A surface crowded with charge is hard to grip, because its side chains are already well served by water, and a binder must replace whatever it displaces. The site considered here, on a macrophage migration inhibitory factor family protein from Marinomonas, is largely helical and mixes many acidic residues with arginines and nonpolar groups.

The target sequence is: MFRIRVRGLPFEDLEFLSERLIRKLASLTDLPASLFTLEYEKSIYLSVAGASSGFPYFEISWLNSSPQLKPKIATSIEELVRTAVEPQQEIVVVFHDIDEQNYFKNGKHV

The starting design, a 67-residue minibinder, is: SVAEEAVDDFEFIRRQFEAALREAVRSGDPEEVARVLERYAKYFKNSIAFYPRKMREERERRRRGGR

Predicted starting complex, target first:
Amino acid sequence: MFRIRVRGLPFEDLEFLSERLIRKLASLTDLPASLFTLEYEKSIYLSVAGASSGFPYFEISWLNSSPQLKPKIATSIEELVRTAVEPQQEIVVVFHDIDEQNYFKNGKHV
Amino acid sequence: SVAEEAVDDFEFIRRQFEAALREAVRSGDPEEVARVLERYAKYFKNSIAFYPRKMREERERRRRGGR
Repeated sequence: MFRIRVRGLPFEDLEFLSERLIRKLASLTDLPASLFTLEYEKSIYLSVAGASSGFPYFEISWLNSSPQLKPKIATSIEELVRTAVEPQQEIVVVFHDIDEQNYFKNGKHV
Repeated sequence: SVAEEAVDDFEFIRRQFEAALREAVRSGDPEEVARVLERYAKYFKNSIAFYPRKMREERERRRRGGR
């Protein structure tokens, strides 16, 4: 299970990146592409000055993660997303490691 | 390499653009055609700025890192 939740990026831009993103990450992790889910989340960013344009924000929930791969995954995401955003745009990637003990599917451990 | 990746990405973007443009033209909606053109103009523009920078960074790593 490798779940990617994305905020702060327009749907059309994420759609444009989606196939390459999944293929690249599947290659890096040596996992089948079918284990990857990509979710678009619409959000409104707020700051002290009111509404904000925000920034692309990638949350990755990864069952039985490989910590050594995280820098390369984050770099690969930045490189792909950079083709759809301005050069100075901040891009954030956060990992949520999931242990088997905390992962249930249809009410059971997988 | 970075250069090979840039060429592969350009080919992928080009194919996506052609498919999206054909669909927009078939819709008969000029606003949809305009949106596709503007979106892909952005993607190509950003790729022009990005890949030369990445190639420079890769060259600098080889000079310093050596492996």

All structures and outcomes here are computed predictions of binding, not measurements. Each trial mutates the template, meaning the best binder so far, and is compared with it.

What happens with p.Asp9Val in the binder's first helix and p.Tyr43Met in its second? The starting design has no reliable placement on the target, so its residues have no known partners. The pair is predicted to impair binding. The variant cannot be placed reliably either, leaving no contacts to explain the loss.

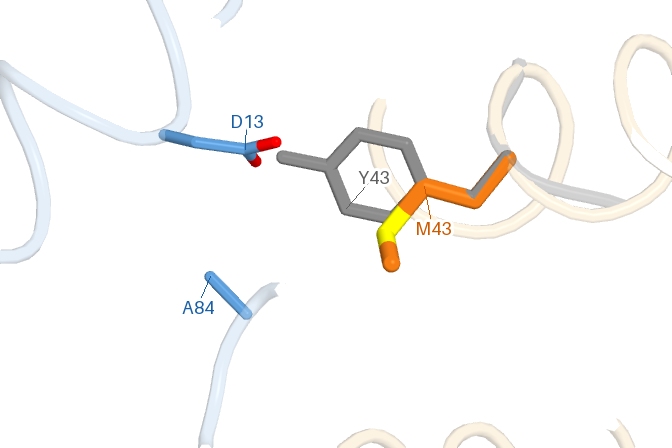
The p.Tyr43Met site near target Asp13 and Ala84, with binders superimposed, the old side chain gray, the new one orange and target residues blue. Each close-up shows one of several predicted models, with close polar atoms joined by dashes; a bond that most other predictions lack is treated as absent in the text.

How do p.Asn46Gln and p.Lys54Glu fare, lengthening an amide and reversing a charge in the second helix? They are expected to hurt. The binder's position remains uncertain, and so does the cause.

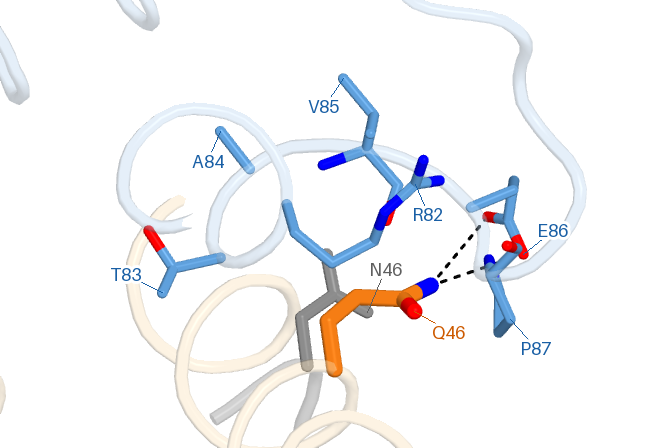
The p.Asn46Gln site beside target residues Arg82 to Pro87.

What if the second helix takes p.Arg39His, p.Tyr43His and p.Asn46Thr? The calculation disfavors this set. It introduces imidazole rings and a branched alcohol, but without a dependable complex their roles cannot be read.

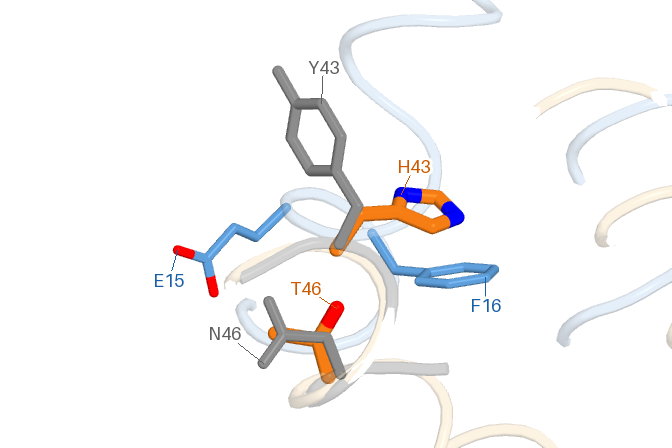
Superimposed binders showing p.Tyr43His and p.Asn46Thr near target Glu15 and Phe16.

What comes of shortening a first-helix side chain with p.Gln16Ser while removing second-helix rings with p.Tyr40Thr and p.Tyr43Met? The result is a predicted loss, again with no trustworthy contacts to interpret.

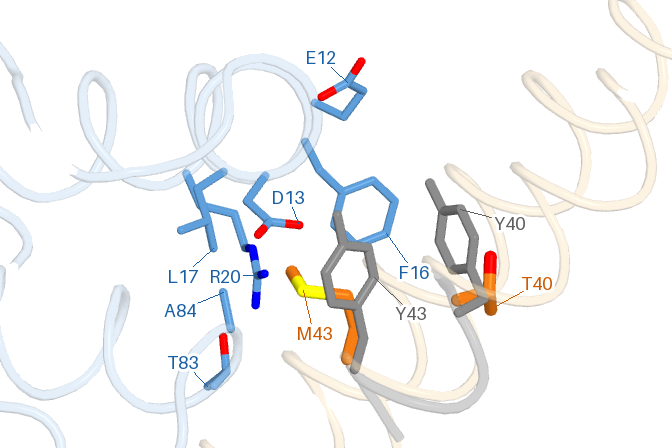
Mutations p.Tyr43Met and p.Tyr40Thr, with target residues including Asp13, Phe16 and Ala84.

Does the answer change when p.Tyr43Met has greasier companions, p.Gln16Val and p.Tyr40Ile? This combination is also predicted to be damaging, and its placement is unresolved. Losing the binder's Tyr43 is a recurring suspect, but other mutations have always accompanied it.

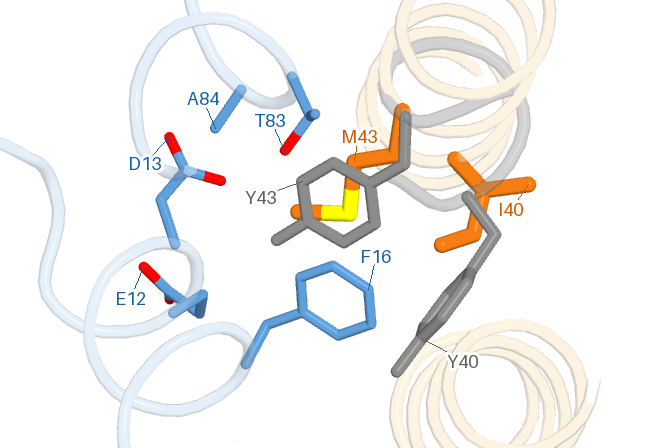
Mutations p.Tyr43Met and p.Tyr40Ile near target Asp13, Phe16 and Ala84.

What about p.Glu5Gln in the first helix, with p.Arg39Lys and p.Tyr43Pro in the second? Together they are expected to hurt. No clear binding arrangement emerges, although proline, lacking a backbone amide hydrogen, could plausibly disturb the helix.

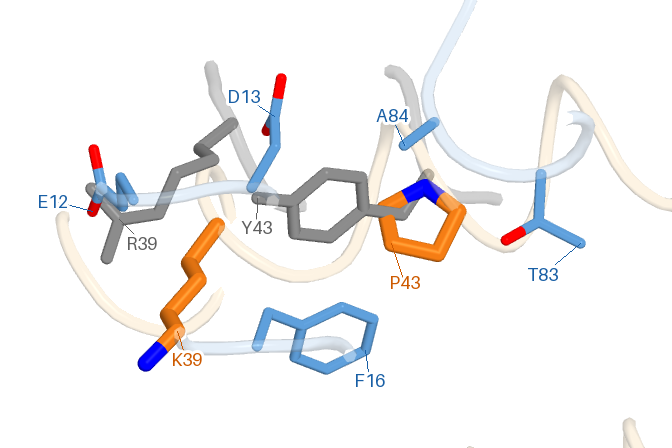
Mutations p.Tyr43Pro and p.Arg39Lys near target Glu12, Asp13 and Phe16.

How does the binder respond when p.Gln16Lys, p.Lys42Phe and p.Asn46Glu redistribute charge across both helices? Binding is predicted to be impaired. The complex is too uncertain to say why, and the starting design remains the template.

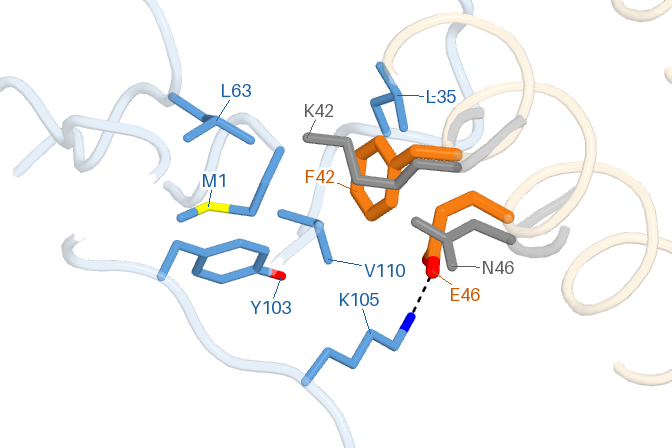
Superimposed binders showing p.Asn46Glu and p.Lys42Phe, with target residues including Leu35, Tyr103 and Lys105.

What does p.Arg39Asn do alone, trading a long cation in the second helix for a short, neutral amide? It is predicted to improve binding, and the variant becomes the template. The binder now has a credible placement, yet its Asn39 only grazes target Glu12. That faint contact does not explain the gain.

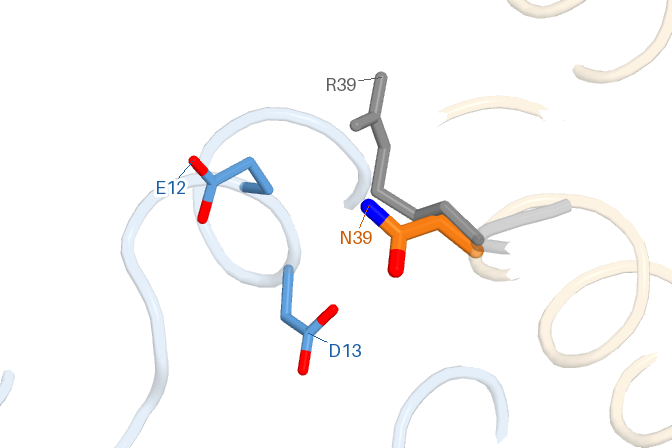
The p.Arg39Asn site beside target Glu12 and Asp13.

What follows from p.Asp9Thr and p.Glu23Arg in the first helix, where Asp9 forms a salt bridge with target Arg20 and Glu23 has no lasting partner? The calculation favors the pair, and both are carried forward. Binder Thr9 merely brushes target Arg20, while binder Arg23 makes no stable contact. Making the binder less negative may suit this acidic site enough to offset the lost bridge, though neither mutation can be credited alone.

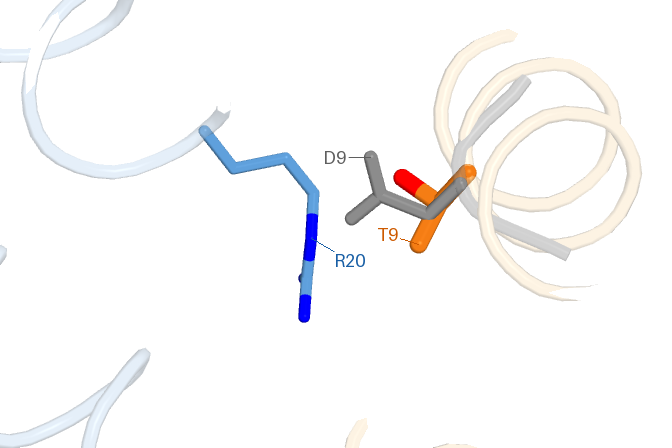
The p.Asp9Thr site with target Arg20.

What would you expect from p.Phe12Tyr with p.Asn46Asp? In the first helix, binder Phe12 rests against target Glu19 and Arg20. In the second, Asn46 lies against target Thr83 and hydrogen bonds to the backbone of Thr83 and Val85. The pair is predicted to be severely damaging and is dropped. The binder loses its defined placement. Aspartate cannot donate hydrogen bonds as asparagine does and adds charge near an acidic surface, a plausible cause that this trial does not isolate.

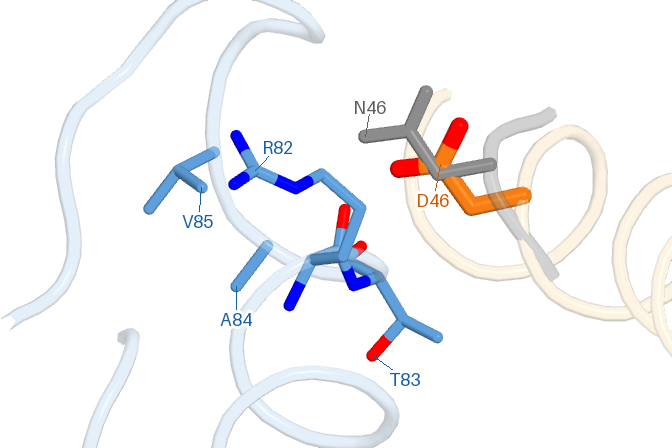
Superimposed binders showing p.Asn46Asp beside target residues Arg82 to Val85.

How do p.Asn39Arg and p.Phe50Leu work together in the second helix, where Asn39 skims target Glu12 and Phe50 leans on target Glu79? They bring a predicted gain and enter the template. The restored Arg39 settles against target Glu12, Leu50 contacts target Glu79 and Arg82, and binder Arg53 gains a salt bridge with target Glu78. The smaller leucine may let the helix seat more closely. Since removing Arg39 was favored earlier, its value may depend on context, or its companion may outweigh a cost.

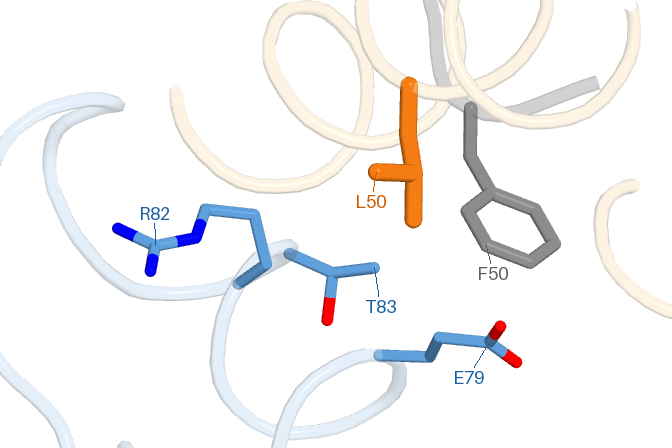
The p.Phe50Leu site among target Glu79, Arg82 and Thr83.

What is the effect of p.Phe12Trp, p.Lys42Asn and p.Tyr43Glu? Binder Phe12 still meets target Glu19 and Arg20. Binder Lys42 forms a salt bridge with target Asp13 and touches target Ala84, hydrogen bonding to its backbone. Binder Tyr43 hydrogen bonds to target Asp13 and nestles among Asp13, Phe16 and Ala84. The calculation strongly disfavors the set, so the template stands. No reliable complex remains. Removing a cation and adding an acid beside target Asp13 probably turns attraction into repulsion, and the bulkier tryptophan may contribute.

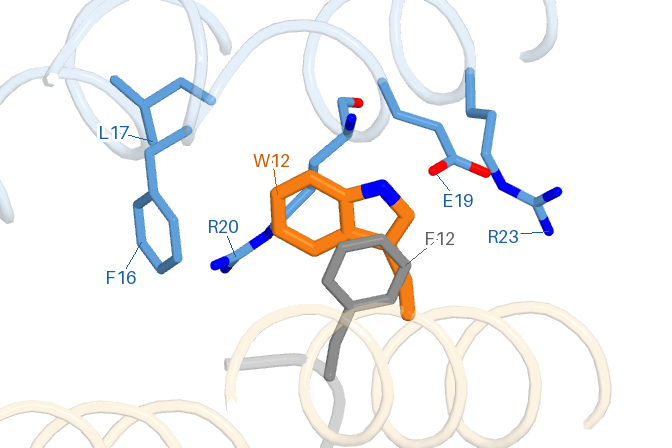
The p.Phe12Trp site near target Phe16, Glu19 and Arg20.

Where do p.Phe12Tyr, p.Gln16Asn and p.Pro52Lys lead? Binder Phe12 lies on target Glu19 and Arg20, binder Gln16 touches target Phe16 and hydrogen bonds to its backbone, and Pro52 in the binder's second helix has no persistent contact. The combination is predicted to be advantageous and becomes the template. Binder Tyr12 keeps the old packing, adds target Phe16 and takes over the backbone hydrogen bond, while Asn16 stays against that same residue. Binder Lys52 finds no regular partner, but replacing proline may steady the helix.

Elsewhere, binder Thr9 now hydrogen bonds to target Arg20, binder Lys54 forms a salt bridge with target Glu79, and binder Glu57 no longer crowds that acid. The credit cannot be divided, but the presence of Tyr12 here adds to the suspicion that p.Asn46Asp drove the earlier loss.

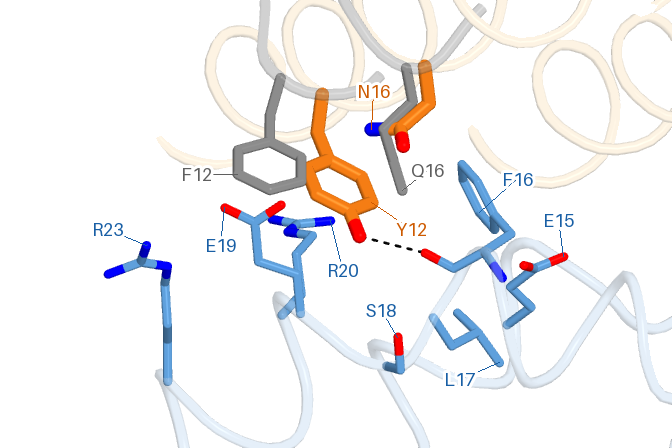
Mutations p.Phe12Tyr and p.Gln16Asn near target Phe16, Glu19 and Arg20.

What does p.Tyr43Arg do by itself, putting a cation in place of the ring that hydrogen bonds to target Asp13 and fits against Asp13, Phe16 and Ala84? It produces a large predicted loss and is not kept. Binder Arg43 forms a salt bridge with target Asp13, hydrogen bonds to the backbone of target Glu12 and touches target Phe16. However, binder Lys42 loses its own bridge to Asp13, and binder Asn46 loses its bond to the target's Thr83 backbone. Arginine seems to compete with its neighbor while filling the space less well, so an attractive new contact can cost more than it brings.

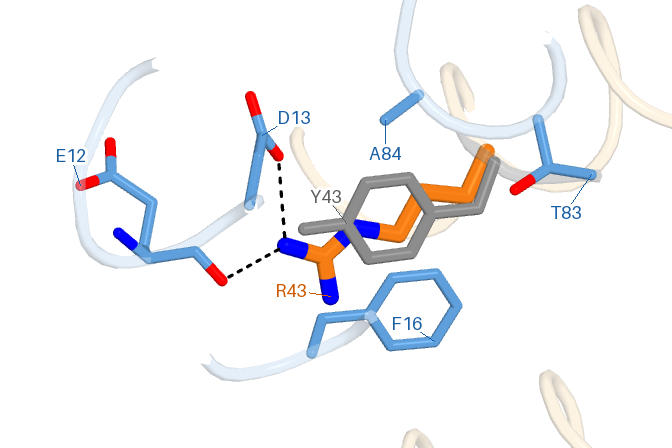
The p.Tyr43Arg site among target Glu12, Asp13, Phe16 and Ala84.

How about p.Lys42Glu and p.Asn46Gln, given that Lys42 engages target Asp13 and Ala84 and Asn46 bonds to the target backbone at Thr83 and Val85? They are expected to hurt badly, and the template is unchanged. Binder Glu42 hardly reaches target Thr83, while Gln46 lies against target Thr83, Val85 and Glu86 without the backbone hydrogen bonds. Charge repulsion and an overlong amide are both likely contributors.

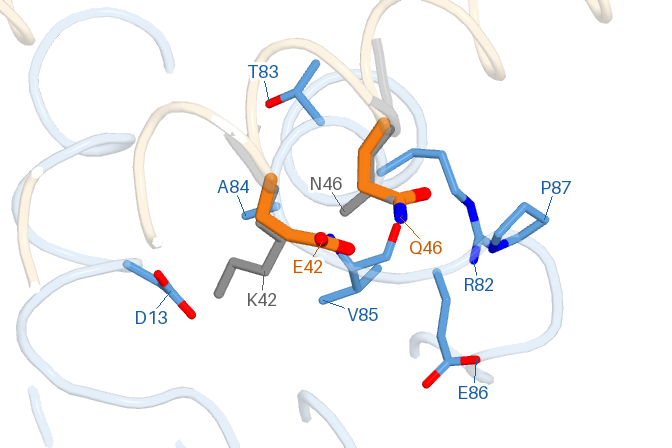
Mutations p.Asn46Gln and p.Lys42Glu with target Asp13 and Arg82 to Pro87.

What results from p.Tyr12Phe and p.Asn16Asp, when both old residues touch target Phe16 and Tyr12 also bonds to its backbone? They are predicted to impair binding and are set aside. Binder Phe12 still contacts target Phe16 and Arg20 but lacks the hydrogen bond, and Asp16 scarcely meets target Phe16. Binder Thr9 loses its bond to target Arg20, and binder Asn46 gains packing against target Val85 but loses its bond to Thr83. The missing hydroxyl, the added acid or both may be responsible.

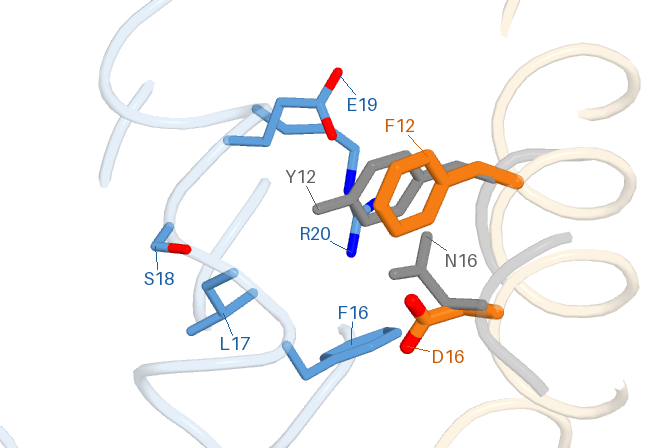
Mutations p.Tyr12Phe and p.Asn16Asp beside target residues Phe16 to Arg20.

The best design overall therefore carries p.Asp9Thr, p.Phe12Tyr, p.Gln16Asn, p.Glu23Arg, p.Phe50Leu and p.Pro52Lys, with Arg39 restored. It is predicted to bind far better than the start, through a confidently modelled interface.

Its sequence is: SVAEEAVDTFEYIRRNFEAALRRAVRSGDPEEVARVLERYAKYFKNSIALYKRKMREERERRRRGGR

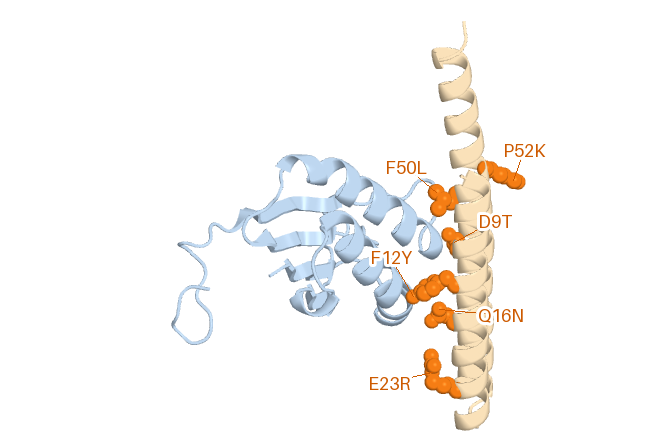
The whole final complex, with the target pale blue, the binder pale orange and side chains that differ from the start as orange spheres.

The predictions favor a binder that surrounds target Phe16, here using Tyr12, Ile13, Asn16, Tyr40 and Tyr43. Tyrosine appears to suit binder positions 12 and 43 because it both packs and hydrogen bonds, with the clearest evidence at 43. The favored design also keeps a lysine at 42 for target Asp13 and a short, neutral amide at 46 for the target backbone at Thr83 and Val85.

Around this core, it offers a small hydroxyl at 9 for target Arg20 and a leucine at 50 against target Glu79 and Arg82, while binder Arg15, Arg53 and Lys54 pair with target Glu19, Glu78 and Glu79, respectively. The calculations argue against replacing binder Tyr43, even with a complementary charge. On the weaker evidence of combined mutations, they also disfavor a longer amide at binder position 46 and acids at 16, 42, 43 or 46.